# Substitutions in a minibinder against bacterial acylphosphatase

Target, bacterial acylphosphatase: MRTRQIRVMGRVQGVGYRYALRDEARRLGVAGWVRNCSDGSVEALLQGDAAVLEALIAWARRGPRLAQVDELRDEPPQAHDDRPYAGFEIWPSA

Starting minibinder: GKLKKMKLKHGILEVYKEKDGGFLFTIEFKDKKIAEKSAELLKEKLKEKGLNLKVELFHDEADDKYYINIETKDEKLVDVVIDIIKEVDKEN

In silico complex, binder last:
Amino acid sequence: MRTRQIRVMGRVQGVGYRYALRDEARRLGVAGWVRNCSDGSVEALLQGDAAVLEALIAWARRGPRLAQVDELRDEPPQAHDDRPYAGFEIWPSA
Amino acid sequence: GKLKKMKLKHGILEVYKEKDGGFLFTIEFKDKKIAEKSAELLKEKLKEKGLNLKVELFHDEADDKYYINIETKDEKLVDVVIDIIKEVDKEN
């Protein structure tokens, strides 16, 4: 099991991105969370097997129909994110 | 990329140029009734001008916000659609 944190920049808020990512993560069996950030980006923490995480991240670079992803960055997880998550949830916006 | 961001009386308008050459208008609202009324008024005003543009209303349940989305491939319509959006905003 691996943990990855990503930040997604572009037209990714107000277009259903978090909900589509949650649905795709749940379909692939990826645990973690996703949230909107005040700078207009979307941030997510993803837990699962490396191959499954790569599949989800490939999907995340495209997003749902109305999204336009300009950049996706891999970021080191925060210290509070070192625990296992059950399921995949939308968190309160940061 | 984003061409314009404008604060309206009842919401926030953003206009984007899409990679495929089209244009997207997004309007963020806090108030459900205003968003629903605005979507209906936009449909009416677009129809009156003979414009066959889809008006989509999306409820973001997590943040309790409402978004109206409109798309067009025609650059000549961008200012027309912006003016209609501003007109609807004033009527709320």

Every structure and every effect on binding described here is computed, not measured.

## Phenylalanine in place of Ala62

What follows when this small residue in a binder loop gains an aromatic ring?

Result: Computed binding is about the same, so the starting design remains the parent, the best so far and the basis for the next comparison. Phe62 keeps alanine's backbone hydrogen bond to target Tyr19 and adds packing against target Ile90, Trp91 and Pro92. Changes elsewhere may offset this: binder Asp63 loses its hydrogen bond to target Asn36, and binder Lys54 approaches the like-charged target Arg65.

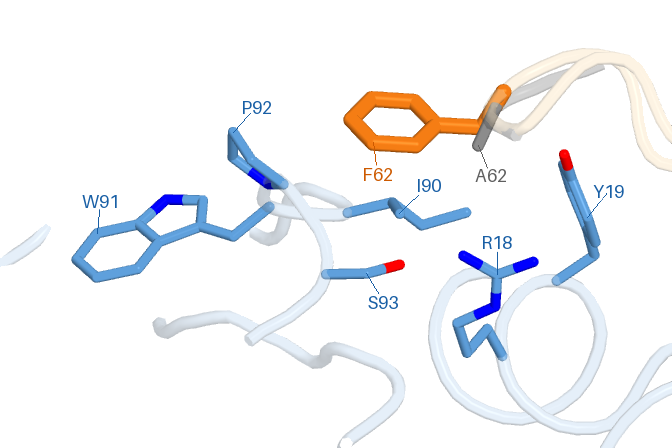
Phenylalanine (new, orange) in place of Ala62 (old, gray), with target residues including Tyr19, Ile90, Trp91 and Pro92 in blue. These views use one predicted model apiece and draw its polar contacts as dashes; a bond that most other predictions lack is treated as absent in the text.

## Tyrosine in place of Asp63

How does the binder fare with an aromatic side chain at this acidic loop position?

Result: Computed binding goes down sharply, and the parent stays. Asp63 forms a salt bridge with target Arg18 and hydrogen bonds with target Asn36 and Ser93. The variant cannot be placed reliably on the target, so its contacts are unknown, but a large neutral ring is probably a poor substitute for a compact carboxylate.

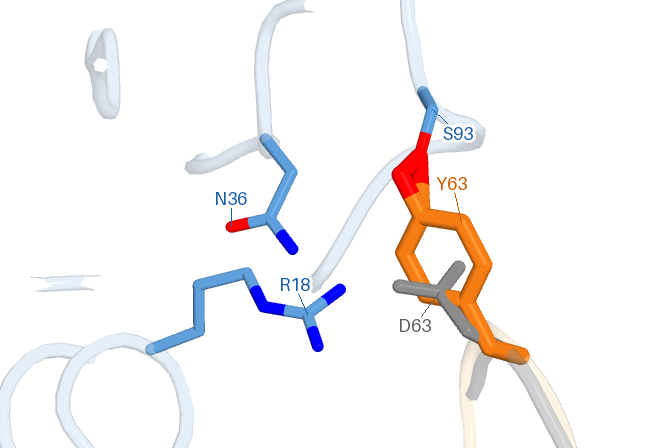
Tyrosine in place of Asp63, with target Arg18, Asn36 and Ser93.

## Tryptophan in place of Leu24

What does a larger hydrophobic residue do on the binder's third strand?

Result: The calculation disfavors this design, and leucine is retained. In the parent, Leu24 rests against target Arg11. The indole may be too bulky for that space, although the modelled complex is too uncertain to show it.

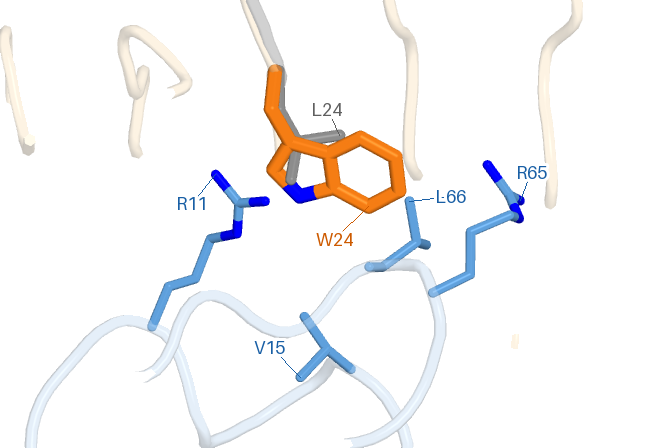
Tryptophan in place of Leu24, overlaid on the parent's pose, with target Arg11, Val15, Arg65 and Leu66.

## Glycine in place of Asp63

What happens when this binder side chain is removed altogether?

Result: The substitution is strongly disfavored by the calculation and is dropped. No dependable bound arrangement emerges, and glycine has no side chain to reach target Arg18, Asn36 or Ser93. Since both a large and a tiny replacement fare badly, losing aspartate's polar contacts is a likelier cause than crowding.

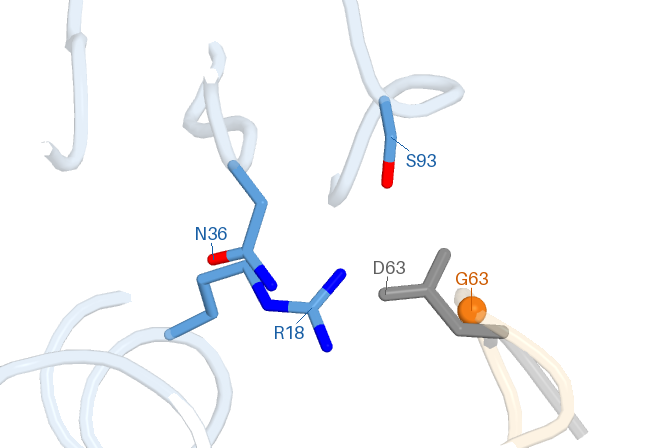
Glycine in place of Asp63, with target Arg18, Asn36 and Ser93.

## Tryptophan in place of Tyr16

How does a broader aromatic ring behave on the binder's second strand?

Result: Computed binding goes up, and this design becomes the parent. Tyr16 lies against target Arg11, while Trp16 covers both Arg11 and the neighboring Gly10. Glycine leaves the target's backbone accessible, so the gain plausibly comes from laying a wider flat surface over that strand.

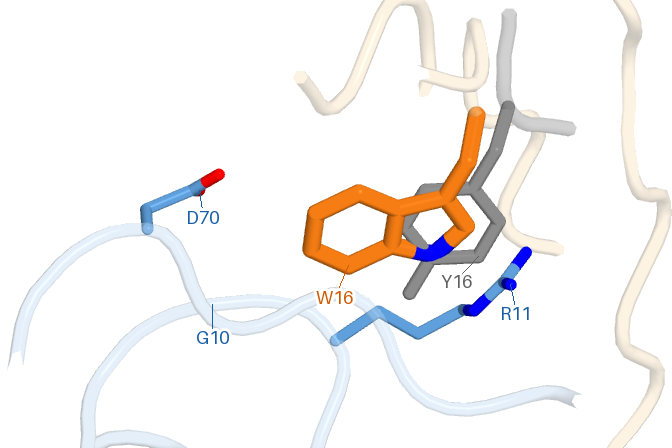
Tryptophan in place of Tyr16, with target Gly10, Arg11 and Asp70.

## Asparagine in place of Glu18

What comes of exchanging an acid on the same binder strand for a shorter, neutral amide?

Result: The calculation strongly favors the substitution, which is carried forward. Glutamate's salt bridge with target Arg11 becomes a hydrogen bond, and binder Lys19 gains a salt bridge with target Asp70. Packing is lost between binder Trp16 and target Gly10, and between binder Phe58 and target Gly14. A shorter side chain may fit better beside Arg11 and let the adjoining binder loop settle near Asp70.

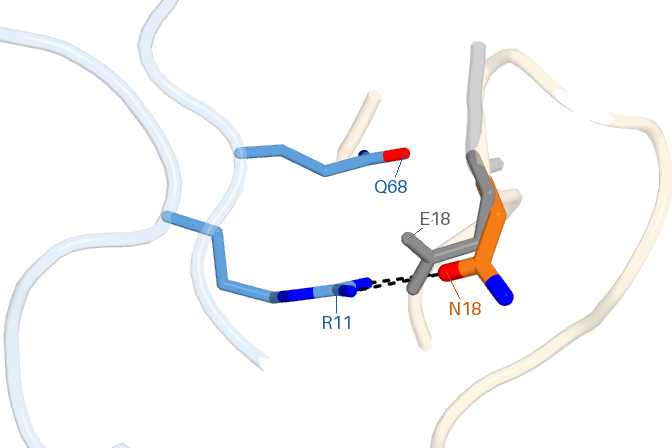
Asparagine in place of Glu18, with target Arg11 and Gln68.

## Leucine in place of Gly11 and isoleucine in place of Thr26

What is the effect of adding hydrophobic side chains to a binder loop and the third strand together?

Result: Computed binding goes up, and both substitutions enter the parent. Thr26 has no consistent partner, whereas Ile26 nestles against target Arg11, Gly14 and Val15. Binder position 11 makes no lasting target contact with either residue. Binder Trp16 regains target Gly10, and binder Phe58 trades target Tyr19 for Gly14 and Val15. Better nonpolar packing around Ile26 is a reasonable explanation, but neither substitution is tested alone, so the credit belongs to the pair.

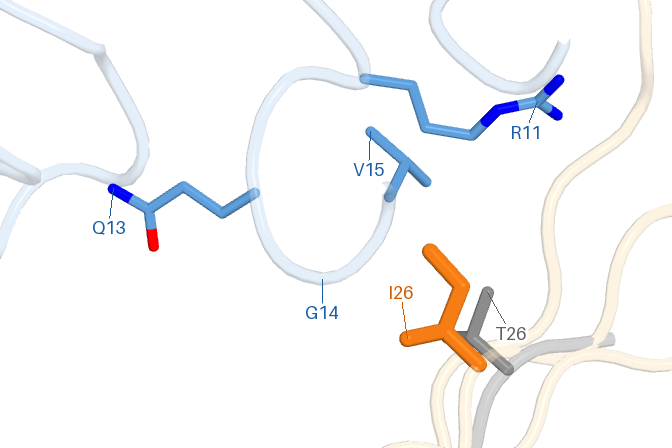
Isoleucine in place of Thr26, with target Arg11, Gln13, Gly14 and Val15.

## Arginine in place of Lys19 and valine in place of Phe58

How does the binder respond to a different basic loop residue combined with a smaller side chain on its fourth strand?

Result: Computed binding holds roughly steady, and neither substitution is kept. Arg19 reproduces lysine's contacts with target Gln68, Val69 and Asp70, including the salt bridge. Val58 gives up the ring's packing against target Gly14, Val15 and Gly16. That packing may be dispensable, unless the arginine compensates for its loss.

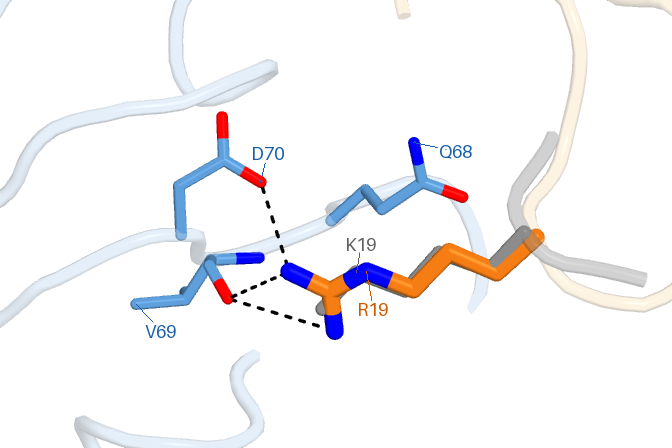
Arginine in place of Lys19, with target Gln68, Val69 and Asp70.

## Alanine in place of Glu61

What follows from trimming this acidic binder loop residue to a methyl group?

Result: The calculation shows no clear preference, leaving the parent as it is. Glu61 hydrogen-bonds to target Tyr19 through its backbone, and alanine does the same, which probably explains the tolerance. Binder Phe58 loses contact with target Gly14 and Val15 at no evident cost.

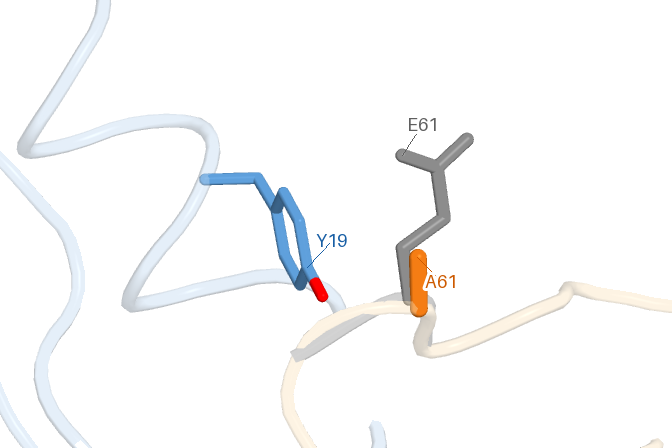
Alanine in place of Glu61, with target Tyr19.

## Leucine in place of Asp60

What does a nonpolar residue of similar shape do at this acidic site on the binder's fourth strand?

Result: Computed binding goes down steeply, so aspartate stays. Asp60 makes a salt bridge with target Arg18 and both hydrogen-bonds to and leans on target Tyr19. The prediction gives no trustworthy placement for the variant. Leucine can supply neither polar interaction, which is the likely reason for the drop.

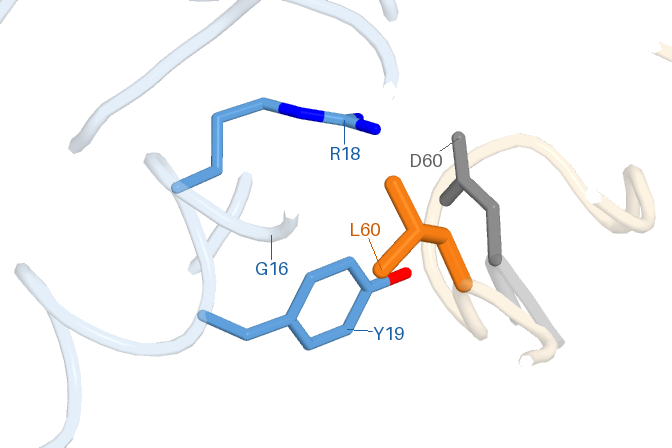
Leucine in place of Asp60, overlaid on the parent's pose, with target Gly16, Arg18 and Tyr19.

## Valine in place of both Leu24 and Ile26

What happens when two hydrophobic residues on the binder's third strand shrink together?

Result: There is little change in computed binding, and the parent is retained. Val24 still touches target Arg11 and Leu66. Val26 keeps target Gly14 but no longer reaches Arg11 or Val15, and binder Ala62 loses touch with target Ile90. This patch appears to accept somewhat smaller aliphatic side chains.

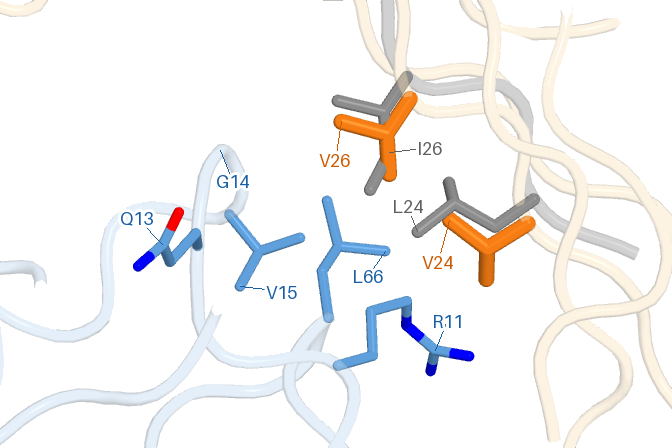
Valine in place of Leu24 and Ile26, with target Arg11, Gly14, Val15 and Leu66.

## Aspartate in place of Asn18 and arginine in place of Phe58

How does the binder fare with a new negative charge on one strand and a new positive charge on another?

Result: The pair is neither favored nor disfavored by the calculation and is not adopted. Asp18 turns the hydrogen bond with target Arg11 into a salt bridge. Arg58 keeps only target Val15 among the ring's packing partners but hydrogen-bonds to the backbone of target Gly14. Aspartate is charged like glutamate yet short like asparagine, suggesting that length matters more than charge at binder position 18, though the second substitution clouds the comparison.

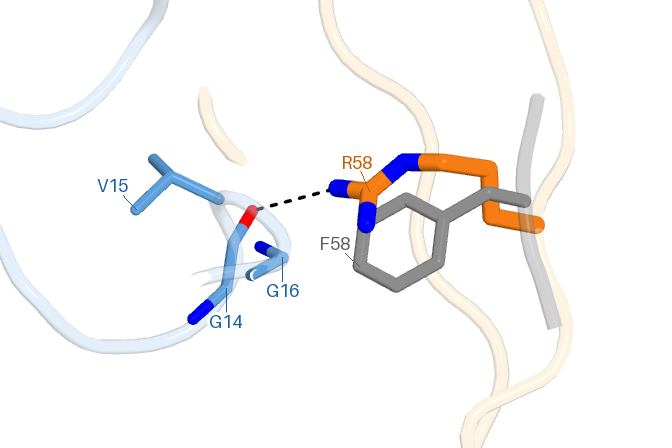
Arginine in place of Phe58, with target Gly14, Val15 and Gly16.

## Threonine in place of Tyr67

What is the effect of a small polar residue at this aromatic position on the binder's fifth strand?

Result: Computed binding stays about level, and tyrosine remains in the parent. Both side chains touch target Gly14, so the ring seems unnecessary for that contact. Binder Ile26 loses target Val15, and binder Phe58 loses target Gly14 and Val15, without a clear penalty.

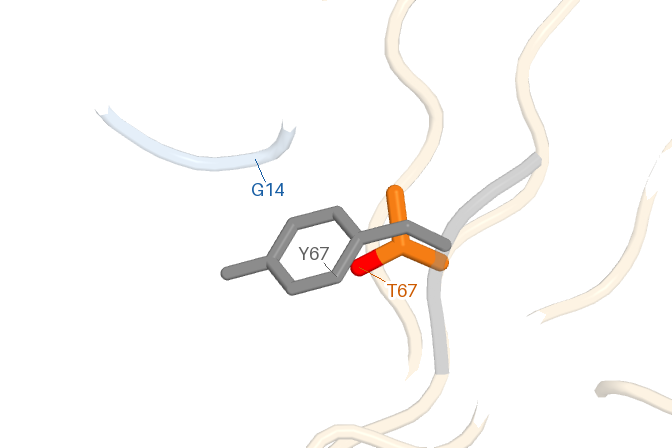
Threonine in place of Tyr67, with target Gly14.

## Glutamate in place of Asp60

What comes of lengthening this binder acid by one carbon?

Result: The calculation rates the design about equal to the parent, which stands. Glu60 preserves the salt bridge with target Arg18 and the packing against Tyr19, while its hydrogen bond moves from Tyr19 to the backbone of target Gly16. Set beside the leucine design, this suggests that the carboxylate matters more than its exact reach.

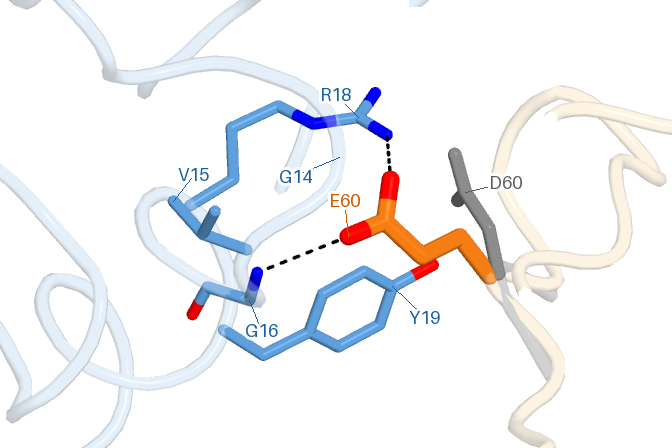
Glutamate in place of Asp60, with target Gly16, Arg18 and Tyr19.

## Isoleucine in place of Glu56

How does a branched hydrophobic residue behave at this charged position on the binder's fourth strand?

Result: Computed binding is essentially unchanged, and the substitution is set aside. Glu56 forms a salt bridge with target Arg65, whereas isoleucine finds no regular partner. Binder Glu71 also pairs with Arg65, which may make the lost bridge redundant.

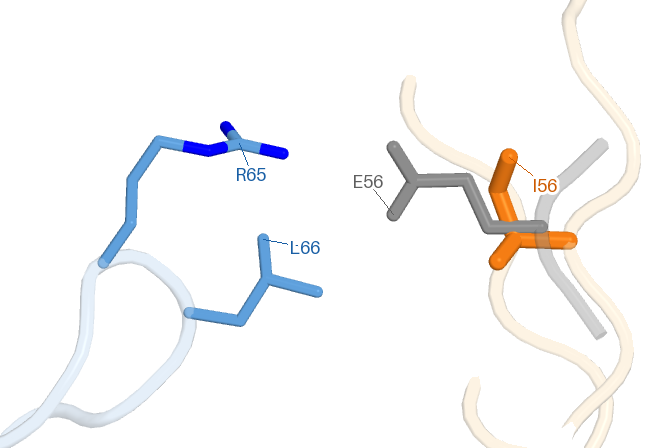
Isoleucine in place of Glu56, with target Arg65 and Leu66.

## Tryptophan in place of Ala62

What follows when this binder loop position takes the largest aromatic side chain?

Result: Computed binding goes down by a large margin, and alanine is kept. In the parent, Ala62 touches target Ile90 and makes a backbone hydrogen bond to target Tyr19. Trp62 presses against both residues but lacks the hydrogen bond. Phenylalanine kept that bond in an earlier parent and was tolerated, so the bulkier indole may push the loop out of position.

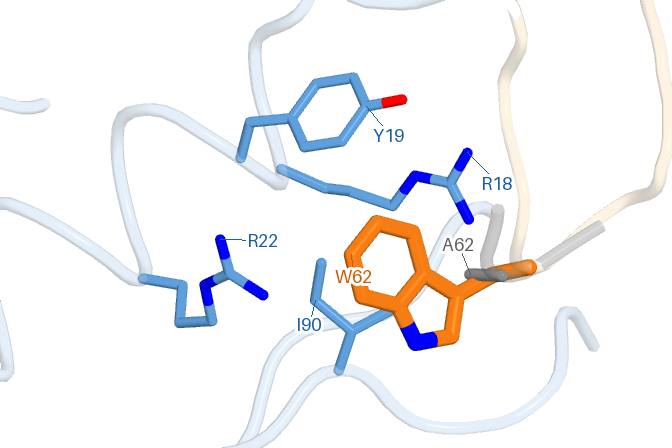
Tryptophan in place of Ala62, with target Arg18, Tyr19, Arg22 and Ile90.

## The final design and what the target wants

The best design overall carries leucine in place of Gly11, tryptophan in place of Tyr16, asparagine in place of Glu18 and isoleucine in place of Thr26. The calculation strongly favors it over the start and predicts its interface with confidence.

Final minibinder: GKLKKMKLKHLILEVWKNKDGGFLFIIEFKDKKIAEKSAELLKEKLKEKGLNLKVELFHDEADDKYYINIETKDEKLVDVVIDIIKEVDKEN

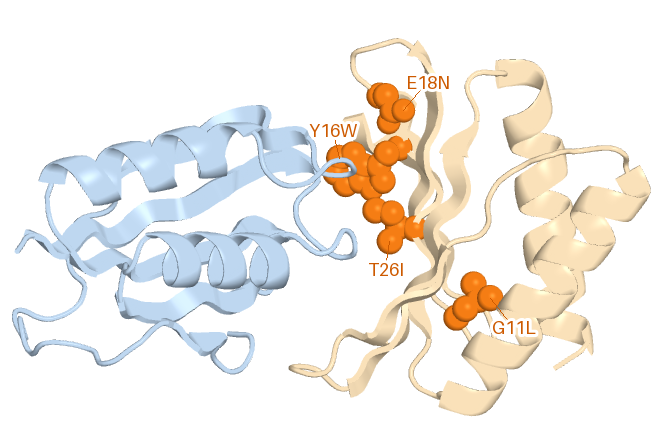
The whole final complex, with the target pale blue, the binder pale orange and the side chains that differ from the start as orange spheres.

The predictions favor acidic side chains at binder positions 60 and 63, both paired with target Arg18. Aspartate or glutamate serves at 60, beside target Tyr19, while Asp63 also hydrogen-bonds to target Ser93. Between them, binder residues 61 and 62 hold Tyr19 through their backbone, and alanine suffices at either.

Around target Arg11, the calculation favors a broad aromatic ring at binder position 16, a short polar side chain at 18 and modest aliphatic residues at 24 and 26, with the gain from Ile26 seen only alongside Leu11. Lysine or arginine at binder position 19 can pair with target Asp70. Binder positions 56, 58 and 67 appear more permissive, although 58 is changed only in combination.

The predictions argue against removing the carboxylate at binder position 60 or 63, keeping the longer glutamate at 18, or placing tryptophan at 24 or 62.